# Shaping a minibinder for FtsQ

The target is FtsQ, a cell division protein from Enterobacteriaceae, and this sequence may cover just one domain: MKVLQGYREMGQMLAKDRFTLKEAAMTARRSWQLTLNNDIKLNLGRGDTMKRLARFVELYPVLQQQAQTDGKRISYVDLRYDSGAAVGWAPLPPEESTQQQNQAQAEQQ

The starting design is a 77-residue minibinder: MSKEEELKRLERELIELFNRLNDGKQYVKSMDQLLVLFEKNPKVSENPEFKEKFRRFRELQEELGLYPPYGFGKKPD

The predicted pose of the binder on its target:
């Protein structure tokens, strides 16, 4: 089934860069929406999803550096464009403004 | 020079200009990286040479039938 295979392929690509899928959804229109382990939401849309996901991986280092500079977190990355992305920024959650990052061990209470 | 060739040239020039203007601590390697960063950096976004090259870049994309180069305006799938 292509939905399950797509999920596995996306998870494998992300794992190479230390991301884990927290949630993945395909809409009735076959549009992928992902939530990563650090709560970043990705809009991949319907076409070229692996290419768009690879673009997110390329963008992440510069986005994370900008987030740290601004004292914010990356909230969403909309990759449904031919190039670049629309990026949403949000304040850091309480208790996460310190150097200690809860990347792989993040717990939602 | 074709519009496609001029677009590629402008992309290279914009990347070079961004990296020159941006203090060398936040290098970009691609137009995709530039597009998500430049508006938050006044040294780049307010530079007259950058603004003119970027205006021409956007003009060429429109003439070539390309979608917006970054998240300005959604394109639903």
């Amino acid at each position: 089934m292509k939905v399950l295979q797509g999920y596995r392929e996306m998870g494998q690509m992300l794992a190479k860069d230390r991301f884990t899928l927290k949630e993945a959804a395909m809409t009735a229109r076959r549009s992928w929406q992902l939530t990563l382990n650090n709560d970043i939401k990705l809009n991949l849309g319907r076409g070229d999803t692996m290419k768009r996901l690879a673009r997110f991986v390329e963008l992440y280092p510069v986005l994370q550096q900008q987030a740290q500079t601004d004292g914010k977190r990356i909230s969403y990355v909309d990759l449904r464009y031919d190039s670049g992305a629309a990026v949403g920024w949000a304040p850091l959650p309480p208790e996460e403004s310190t150097q200690q990052q809860n990347q792989a061990q993040a717990e939602q209470q | 020079m074709s519009k496609e060739e001029e677009l590629k040239r402008l992309e290279r020039e914009l990347i070079e200009l961004f990296n020159r203007l941006n203090d060398g601590k936040q290098y970009v390697k691609s137009m995709d990286q530039l597009l998500v960063l430049f508006e938050k950096n006044p040294k780049v976004s307010e530079n007259p040479e950058f603004k003119e090259k970027f205006r021409r870049f956007r003009e060429l994309q429109e003439e070539l039938g390309l979608y917006p180069p970054y998240g300005f305006g959604k394109k639903p799938d």

The site combines a helical face of FtsQ, carrying E58, V62, Q65 and Q66, with a loop running through Y81, D82, S83 and G84. Target L59, L63, A85, V87 and W89 supply a hydrophobic surface. The binder lays its second helix across this site, while its tail reaches toward the target loop and on to target R46 and R52.

All structures and binding effects here are computed rather than measured, so they may be mistaken. At each step, a script makes one or more replacements in the best design so far. Replacements are always in the binder.

## Step 1: Y67S

Y67, in a binder loop, has no lasting contact with FtsQ. Replacing it with serine is predicted to be beneficial, and Y67S is kept.

The serine hydrogen-bonds to target D82, probably because its short side chain puts a hydroxyl where the aspartate can reach it. Binder Y70 also settles against target Y81, A85 and A86, although binder D77 gives up contacts with target G45 and R46.

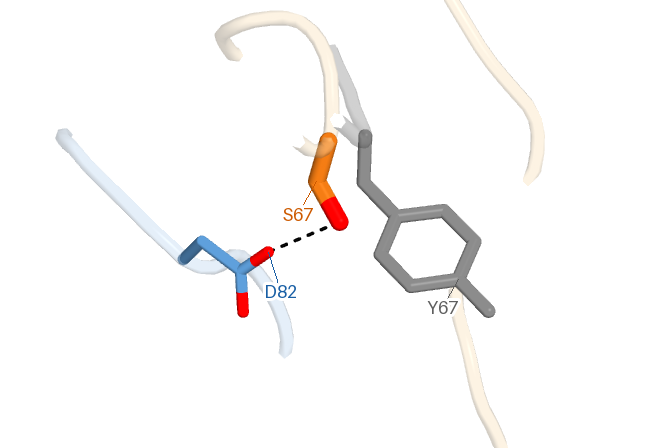
Y67S beside target D82, with the old side chain in gray, the new one in orange and the target in blue. Here and below, any dashes link polar atoms that lie close in one sampled model; the text follows the consensus of the predictions, so the two can differ.

## Step 2: D32N + K40L

Both positions lie in the second helix. D32 touches target R55 and S83, hydrogen-bonds to the backbone of target G84 and sits near the negative charge of target E58. K40 rests against target W89. The pair ranks higher and is carried forward.

N32 keeps the G84 bond and adds one to E58, while L40 meets target Q66. Binder D77 gains a salt bridge to target R52, though contacts with target Q65 and L59 lapse. Trading charge repulsion for a hydrogen bond plausibly helps, but the leucine may contribute too.

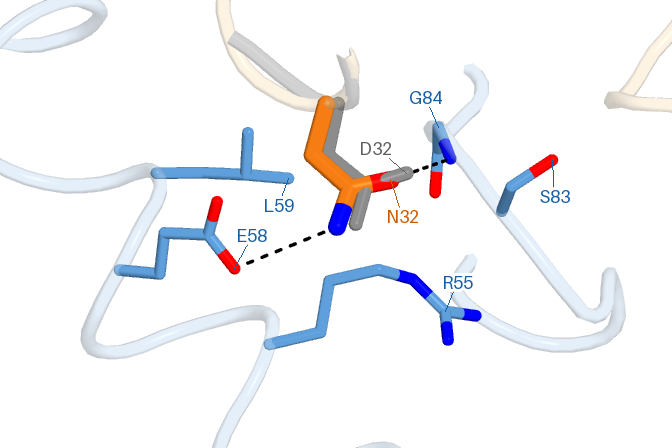
D32N among target R55, E58, L59, S83 and G84.

## Step 3: L34F + L35Y + V36I

Along the same helix, L34 makes no consistent target contact, L35 leans on target S83 and G84, and V36 nestles among target L59, L63, G84, A85 and V87. This variant is predicted to bind far worse and is dropped.

F34 stays clear of FtsQ, and Y35 keeps the leucine's partners. I36 touches target L59, V62 and L63 but loses G84, A85 and V87, while binder Q26 and L37 also shed contacts. The combined bulk may unseat the helix.

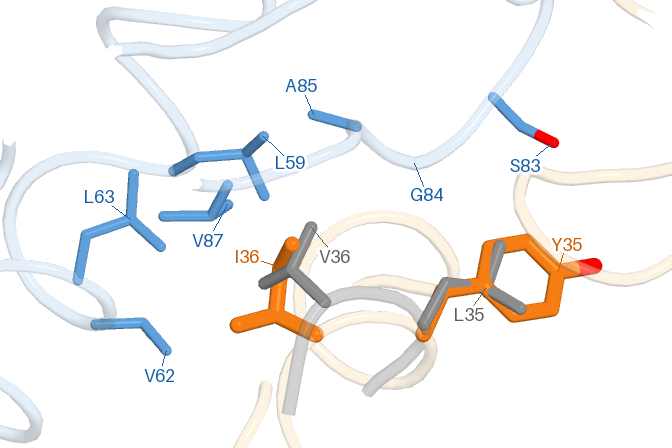
V36I + L35Y with target L59, V62, L63, S83, G84, A85 and V87.

## Step 4: Q26F + Q33N + V36I

Binder loop residue Q26 touches target V62 and Q65 and hydrogen-bonds to the V62 backbone. In the helix, Q33 bonds to the backbone of target E58 and touches V62, while V36 occupies the hydrophobic patch. The combination ranks far lower and is set aside.

No reliable bound arrangement emerges, so the new contacts are unknown. Asparagine is one carbon shorter than glutamine and may fall short of E58, though the other replacements could also be responsible.

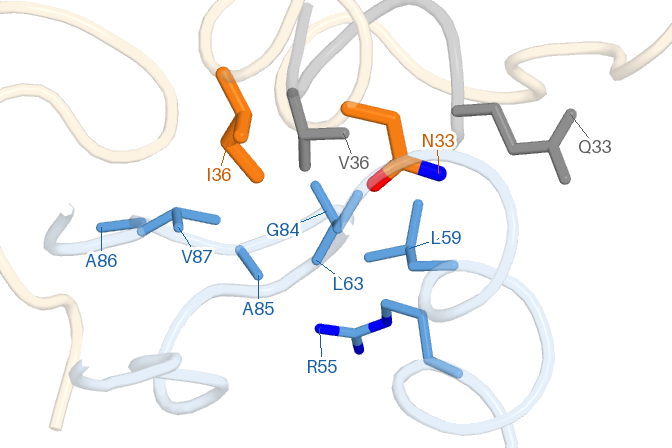
V36I + Q33N near target R55, L59, L63, A85 and V87.

## Step 5: N32Q + Y70I

N32 touches target R55 and hydrogen-bonds to target E58 and the G84 backbone. Y70, in the binder's tail, lies against target Y81, A85 and A86. The result is a poorer predicted binder, and neither replacement stays.

The longer Q32 retains the G84 bond and reaches target S83, but no longer hydrogen-bonds to E58. I70 touches only A85, and binder P76 parts from Y81. Either the missing bond or the looser tail could explain the decline.

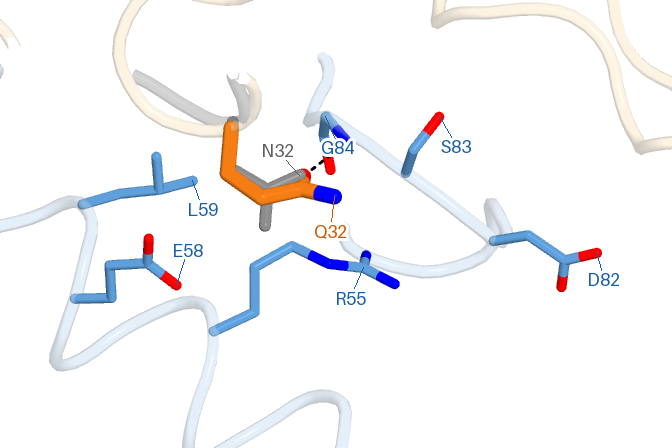
N32Q with target R55, E58, L59, D82, S83 and G84.

## Step 6: Q33N + P69E

Q33 links the binder helix to target V62 and the E58 backbone, while P69 in the tail just grazes target S83. Together the replacements are predicted to be strongly deleterious, so they are discarded.

The variant cannot be placed on FtsQ with confidence. A shortened amide at position 33 is again a suspect, but removing proline could also loosen the tail.

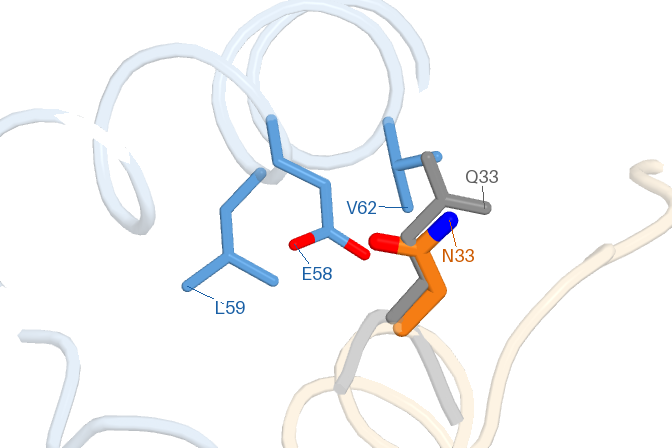
Q33N beside target E58, L59 and V62.

## Step 7: L40F + K74R

Helix residue L40 contacts target Q66, and tail residue K74 lightly brushes target Y81. This pair is predicted to be roughly neutral, leaving the best design so far unchanged.

F40 reaches target W89 as well as Q66, while R74 finds no stable partner. New hydrogen bonds form from binder Q26, Q61 and S67 to target Q65, S83 and D82, respectively, and binder Y70 loses target A85. The contacts do not explain why these gains bring no clear benefit.

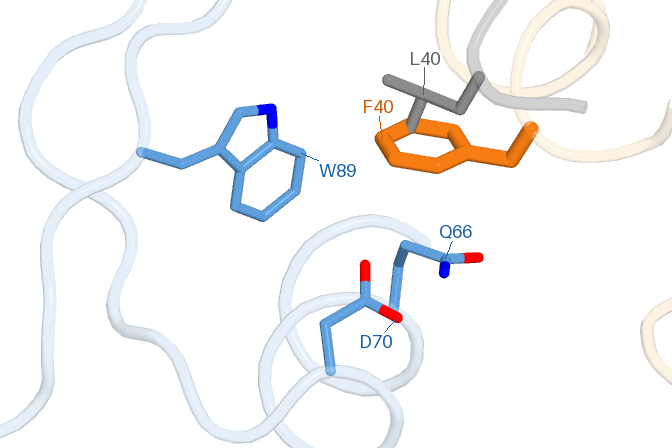
L40F with target Q66, D70 and W89.

## Step 8: Q26I + G73S

Q26 lies against target V62 and Q65, with a hydrogen bond to the V62 backbone. G73, in the tail, has no persistent target contact. The replacements are predicted to boost binding, and both are kept.

I26 gives up the hydrogen bond but spreads across target V62, Q65 and Q66. A branched hydrocarbon may suit the valine and the glutamines' carbon stems. S73 makes no steady contact in this model, though an effect on the tail's shape cannot be excluded.

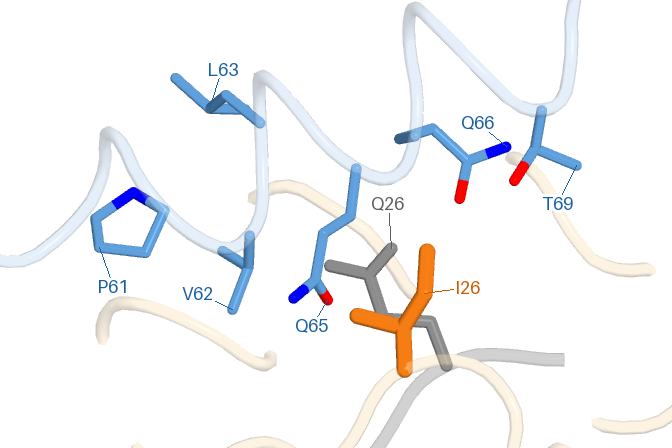
Q26I against target P61, V62, L63, Q65, Q66 and T69.

## Step 9: V36I + L37I + Y70E

V36 sits among target L59, L63, G84, A85 and V87, and its helix neighbor L37 touches target V62 and Q66. Y70 covers target Y81, A85 and A86 and shares a backbone hydrogen bond with target S83. The variant is a better predicted binder and becomes the best design so far.

The binder shifts on FtsQ. I36 contacts L59, L63, A85 and V87, I37 keeps the leucine's partners, and E70 lets go. Binder Y27 and N41 gain hydrogen bonds to target Q65 and Q66, while binder N32 and L35 lose contacts with target R55, S83 and G84.

Closer engagement of the target helix may outweigh those losses. V36I also appears in the much poorer variants of steps 3 and 4, so its own contribution remains unclear.

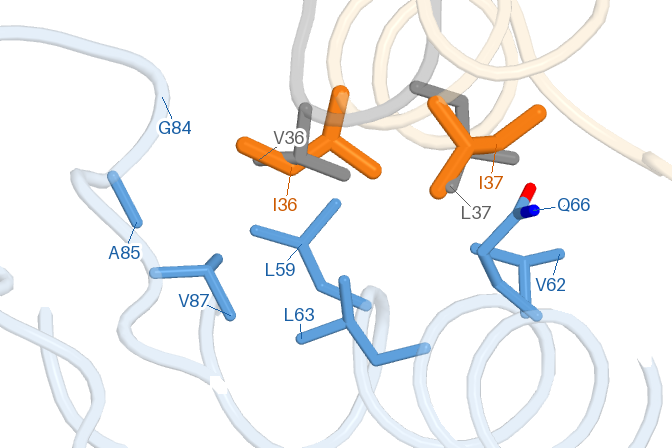
V36I + L37I among target L59, V62, L63, Q66, G84, A85 and V87.

## Step 10: Q33D + G71N

After the shift, Q33 still bonds to the backbone of target E58 and touches target V62. G71, in the tail, skims target Y81. Predicted binding diminishes sharply, and the pair is rejected.

The model gives no dependable placement. Aspartate's side chain cannot donate a hydrogen bond to a backbone carbonyl and brings negative charge toward E58, a likely problem, although G71N is not tested separately.

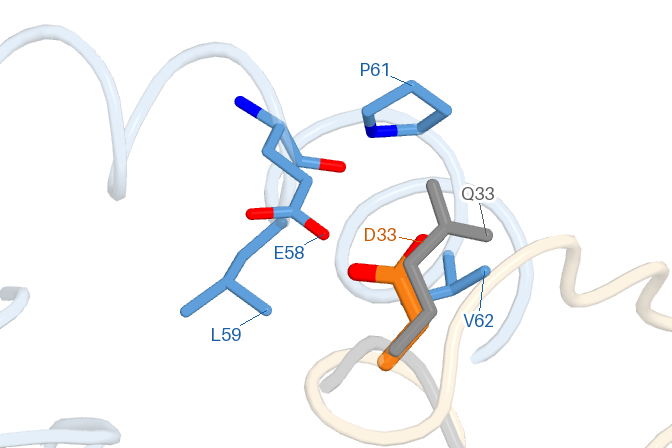
Q33D laid onto the earlier design's pose, with target E58, L59, P61 and V62.

## Step 11: V28Y

V28 sits in the loop before the binder's second helix, in marginal contact with target V62. With tyrosine here the design ranks far lower, so valine stays.

This replacement alone leaves the bound arrangement uncertain. The valine's slight contact does not explain so large an effect, but a bulky ring might crowd the target helix or reshape the loop carrying binder I26 and Y27.

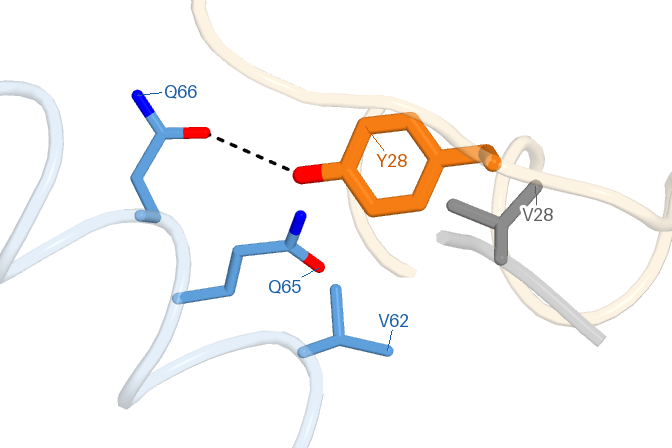
V28Y near target V62, Q65 and Q66.

## Step 12: I36M + I37Y + L40V

These positions form the binder helix's hydrophobic face. I36 meets target L59, L63, A85 and V87, I37 meets target V62 and Q66, and L40 now spans target Q66 and W89. The trio is predicted to be highly deleterious and is not retained.

No convincing complex is found. A flexible methionine, a large tyrosine and a shorter valine all alter the contour of this face, which may then no longer match FtsQ.

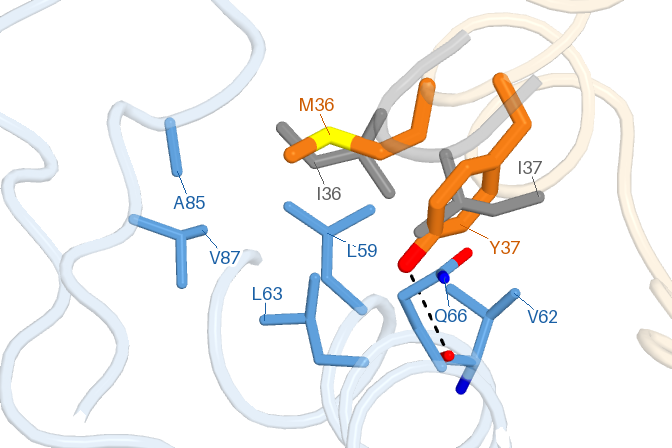
I36M + I37Y with target L59, V62, L63, Q66, A85 and V87.

## Step 13: Q33R + S73Y

Q33 holds the backbone of target E58, and S73 now rests against target D82 and hydrogen-bonds to its backbone. Replacing both gives a far poorer predicted binder, which is dropped.

Its position on FtsQ is unresolved. Arginine might seem a natural partner for E58, but the existing bond is to the backbone, where reach probably matters more than charge. Tyrosine could separately be too large for the serine's place.

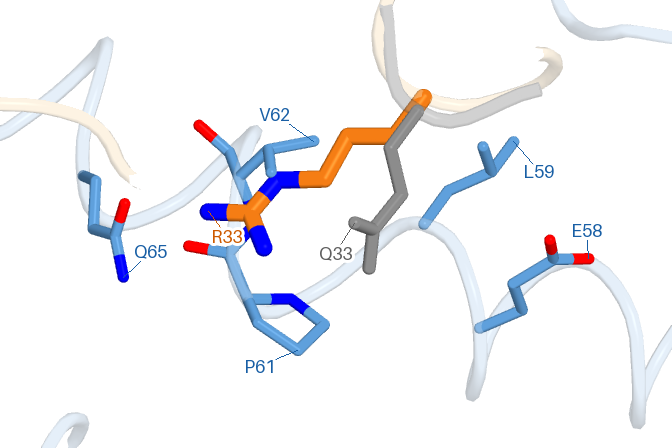
Q33R overlaid on the earlier design's pose, beside target E58, L59, P61, V62 and Q65.

## Step 14: S30D + Q33S

S30, just ahead of the binder's second helix, hydrogen-bonds to target E58, whose backbone is held by Q33. The variant is predicted to bind much worse, and the best design so far stands.

The complex is too uncertain to read contacts from. Both links to E58 are plausibly at risk, since aspartate would repel the glutamate and serine has much less reach than glutamine.

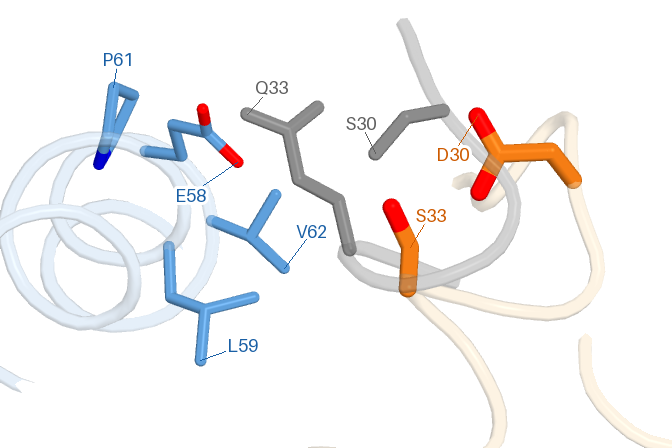
S30D + Q33S beside target E58, L59, P61 and V62.

## Step 15: Q33G + I36P + I37Q

Q33 engages target E58 and V62, I36 fills the patch around target L59 and V87, and I37 lies against target V62 and Q66. These replacements are predicted to diminish binding greatly, and none is kept.

There is no trustworthy binding geometry. Glycine and proline both tend to destabilize helices, and glutamine makes a hydrophobic contact position polar, so the helix and its binding face may both suffer.

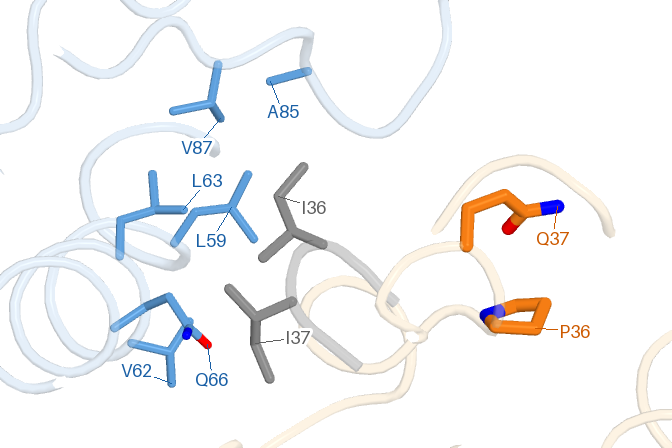
I36P + I37Q laid onto the earlier design's pose, among target L59, V62, L63, Q66, A85 and V87.

## Step 16: Y27P + Q33H

Binder loop residue Y27 uses its backbone to hydrogen-bond to target Q65, while Q33 bonds to the backbone of target E58. The pair ranks much lower and is left behind.

Where this variant would sit is unclear. Proline lacks a backbone NH and restricts the loop's shape, which could disrupt the Q65 bond. Histidine's ring may also fail to reproduce glutamine's bonding geometry.

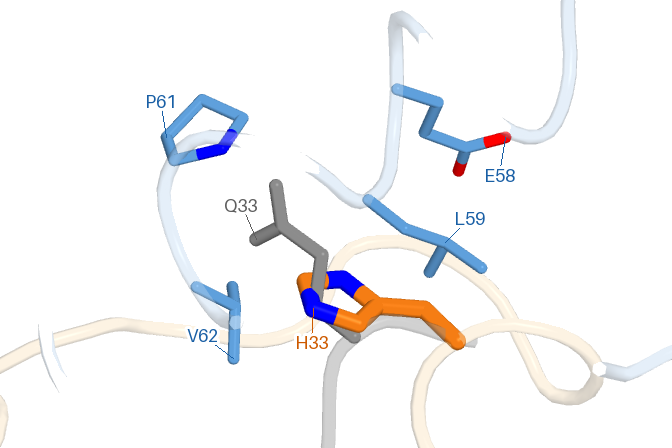
Q33H with target E58, L59, P61 and V62.

## Step 17: P76A

P76, near the end of the binder's tail, makes only glancing contact with target R80 and Y81. Alanine leaves predicted binding about the same, and proline is retained.

A76 has no regular target partner. The proline's ring and its faint contacts therefore seem to contribute little in this design.

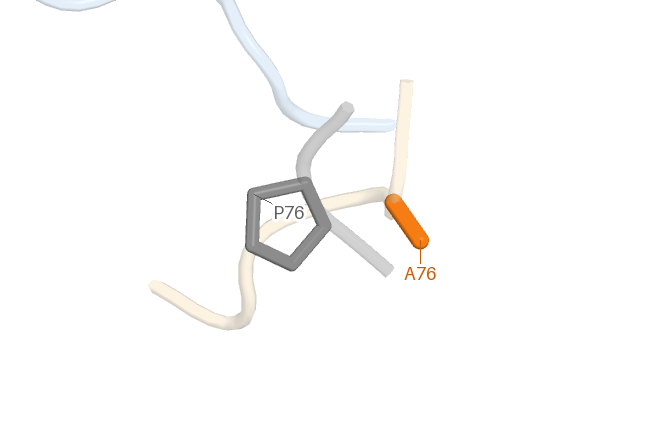
P76A with the old binder laid onto the new pose and no target residue close enough to draw.

## Step 18: I37L + S73G

I37 contacts target V62 and Q66, and S73 bonds to the backbone of target D82. Both replacements restore starting residues. The reversal is predicted to be strongly deleterious and is not adopted.

The binder no longer has a well-defined place on FtsQ. Leucine and glycine are both tolerated in earlier designs, so the shifted binder may have come to depend on isoleucine's shape, the serine's hydrogen bond, or both.

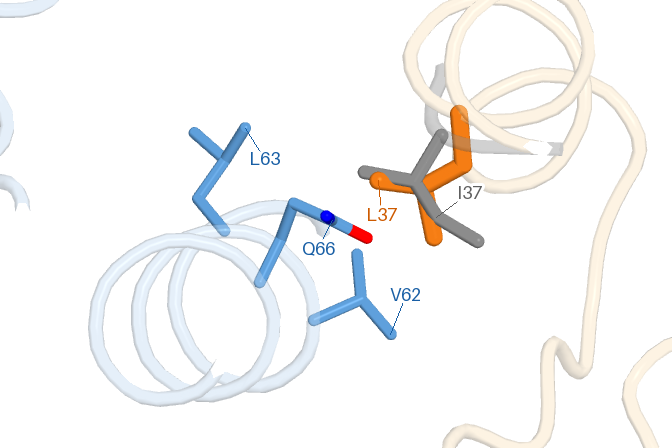
I37L beside target V62, L63 and Q66.

## The final design

The best design overall comes from step 9: MSKEEELKRLERELIELFNRLNDGKIYVKSMNQLLIIFELNPKVSENPEFKEKFRRFRELQEELGLSPPEGFSKKPD

It carries Q26I + D32N + V36I + L37I + K40L + Y67S + Y70E + G73S. It ranks far higher than the start, and its interface is predicted with confidence.

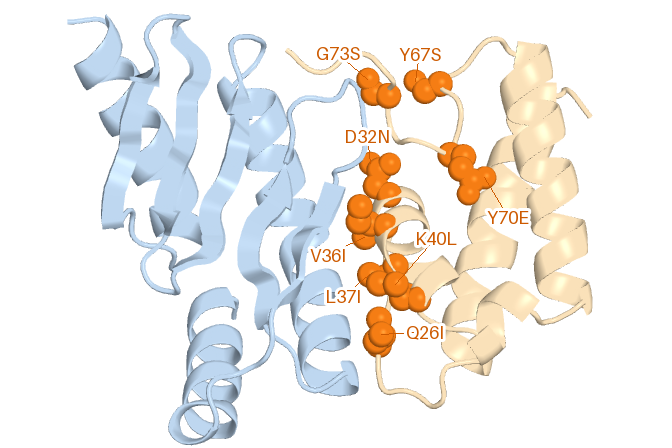
The whole final complex, with the target in pale blue, the binder in pale orange and side chains that differ from the start as orange spheres.

## What FtsQ wants from a binder

The predictions favor a helix with medium-sized, branched hydrophobic side chains. Binder I36 covers target L59, L63, A85 and V87, binder I37 meets target V62 and Q66, and binder L40 reaches target Q66 and W89. I26 extends this surface from the preceding binder loop. Phenylalanine at position 40 appears tolerated in an earlier design, without clear gain.

Around that core, they favor uncharged hydrogen-bonding groups: binder S30 and Q33 at target E58, the binder's Y27 backbone at target Q65, binder N41 at target Q66, and binder S73 at target D82. The binder's acidic D77 adds a salt bridge to target R52. Glutamine at position 33 looks especially worth keeping, as every variant that replaces it ranks far lower, although each also carries other replacements.

The predictions argue against a bulky tyrosine at binder position 28 and, less directly, against negative charge near target E58, proline or glycine in the contact helix, and wholesale reshaping of its hydrophobic face. Most of these preferences come from combined replacements, so they are best applied as a set and checked again whenever the binder shifts on its target.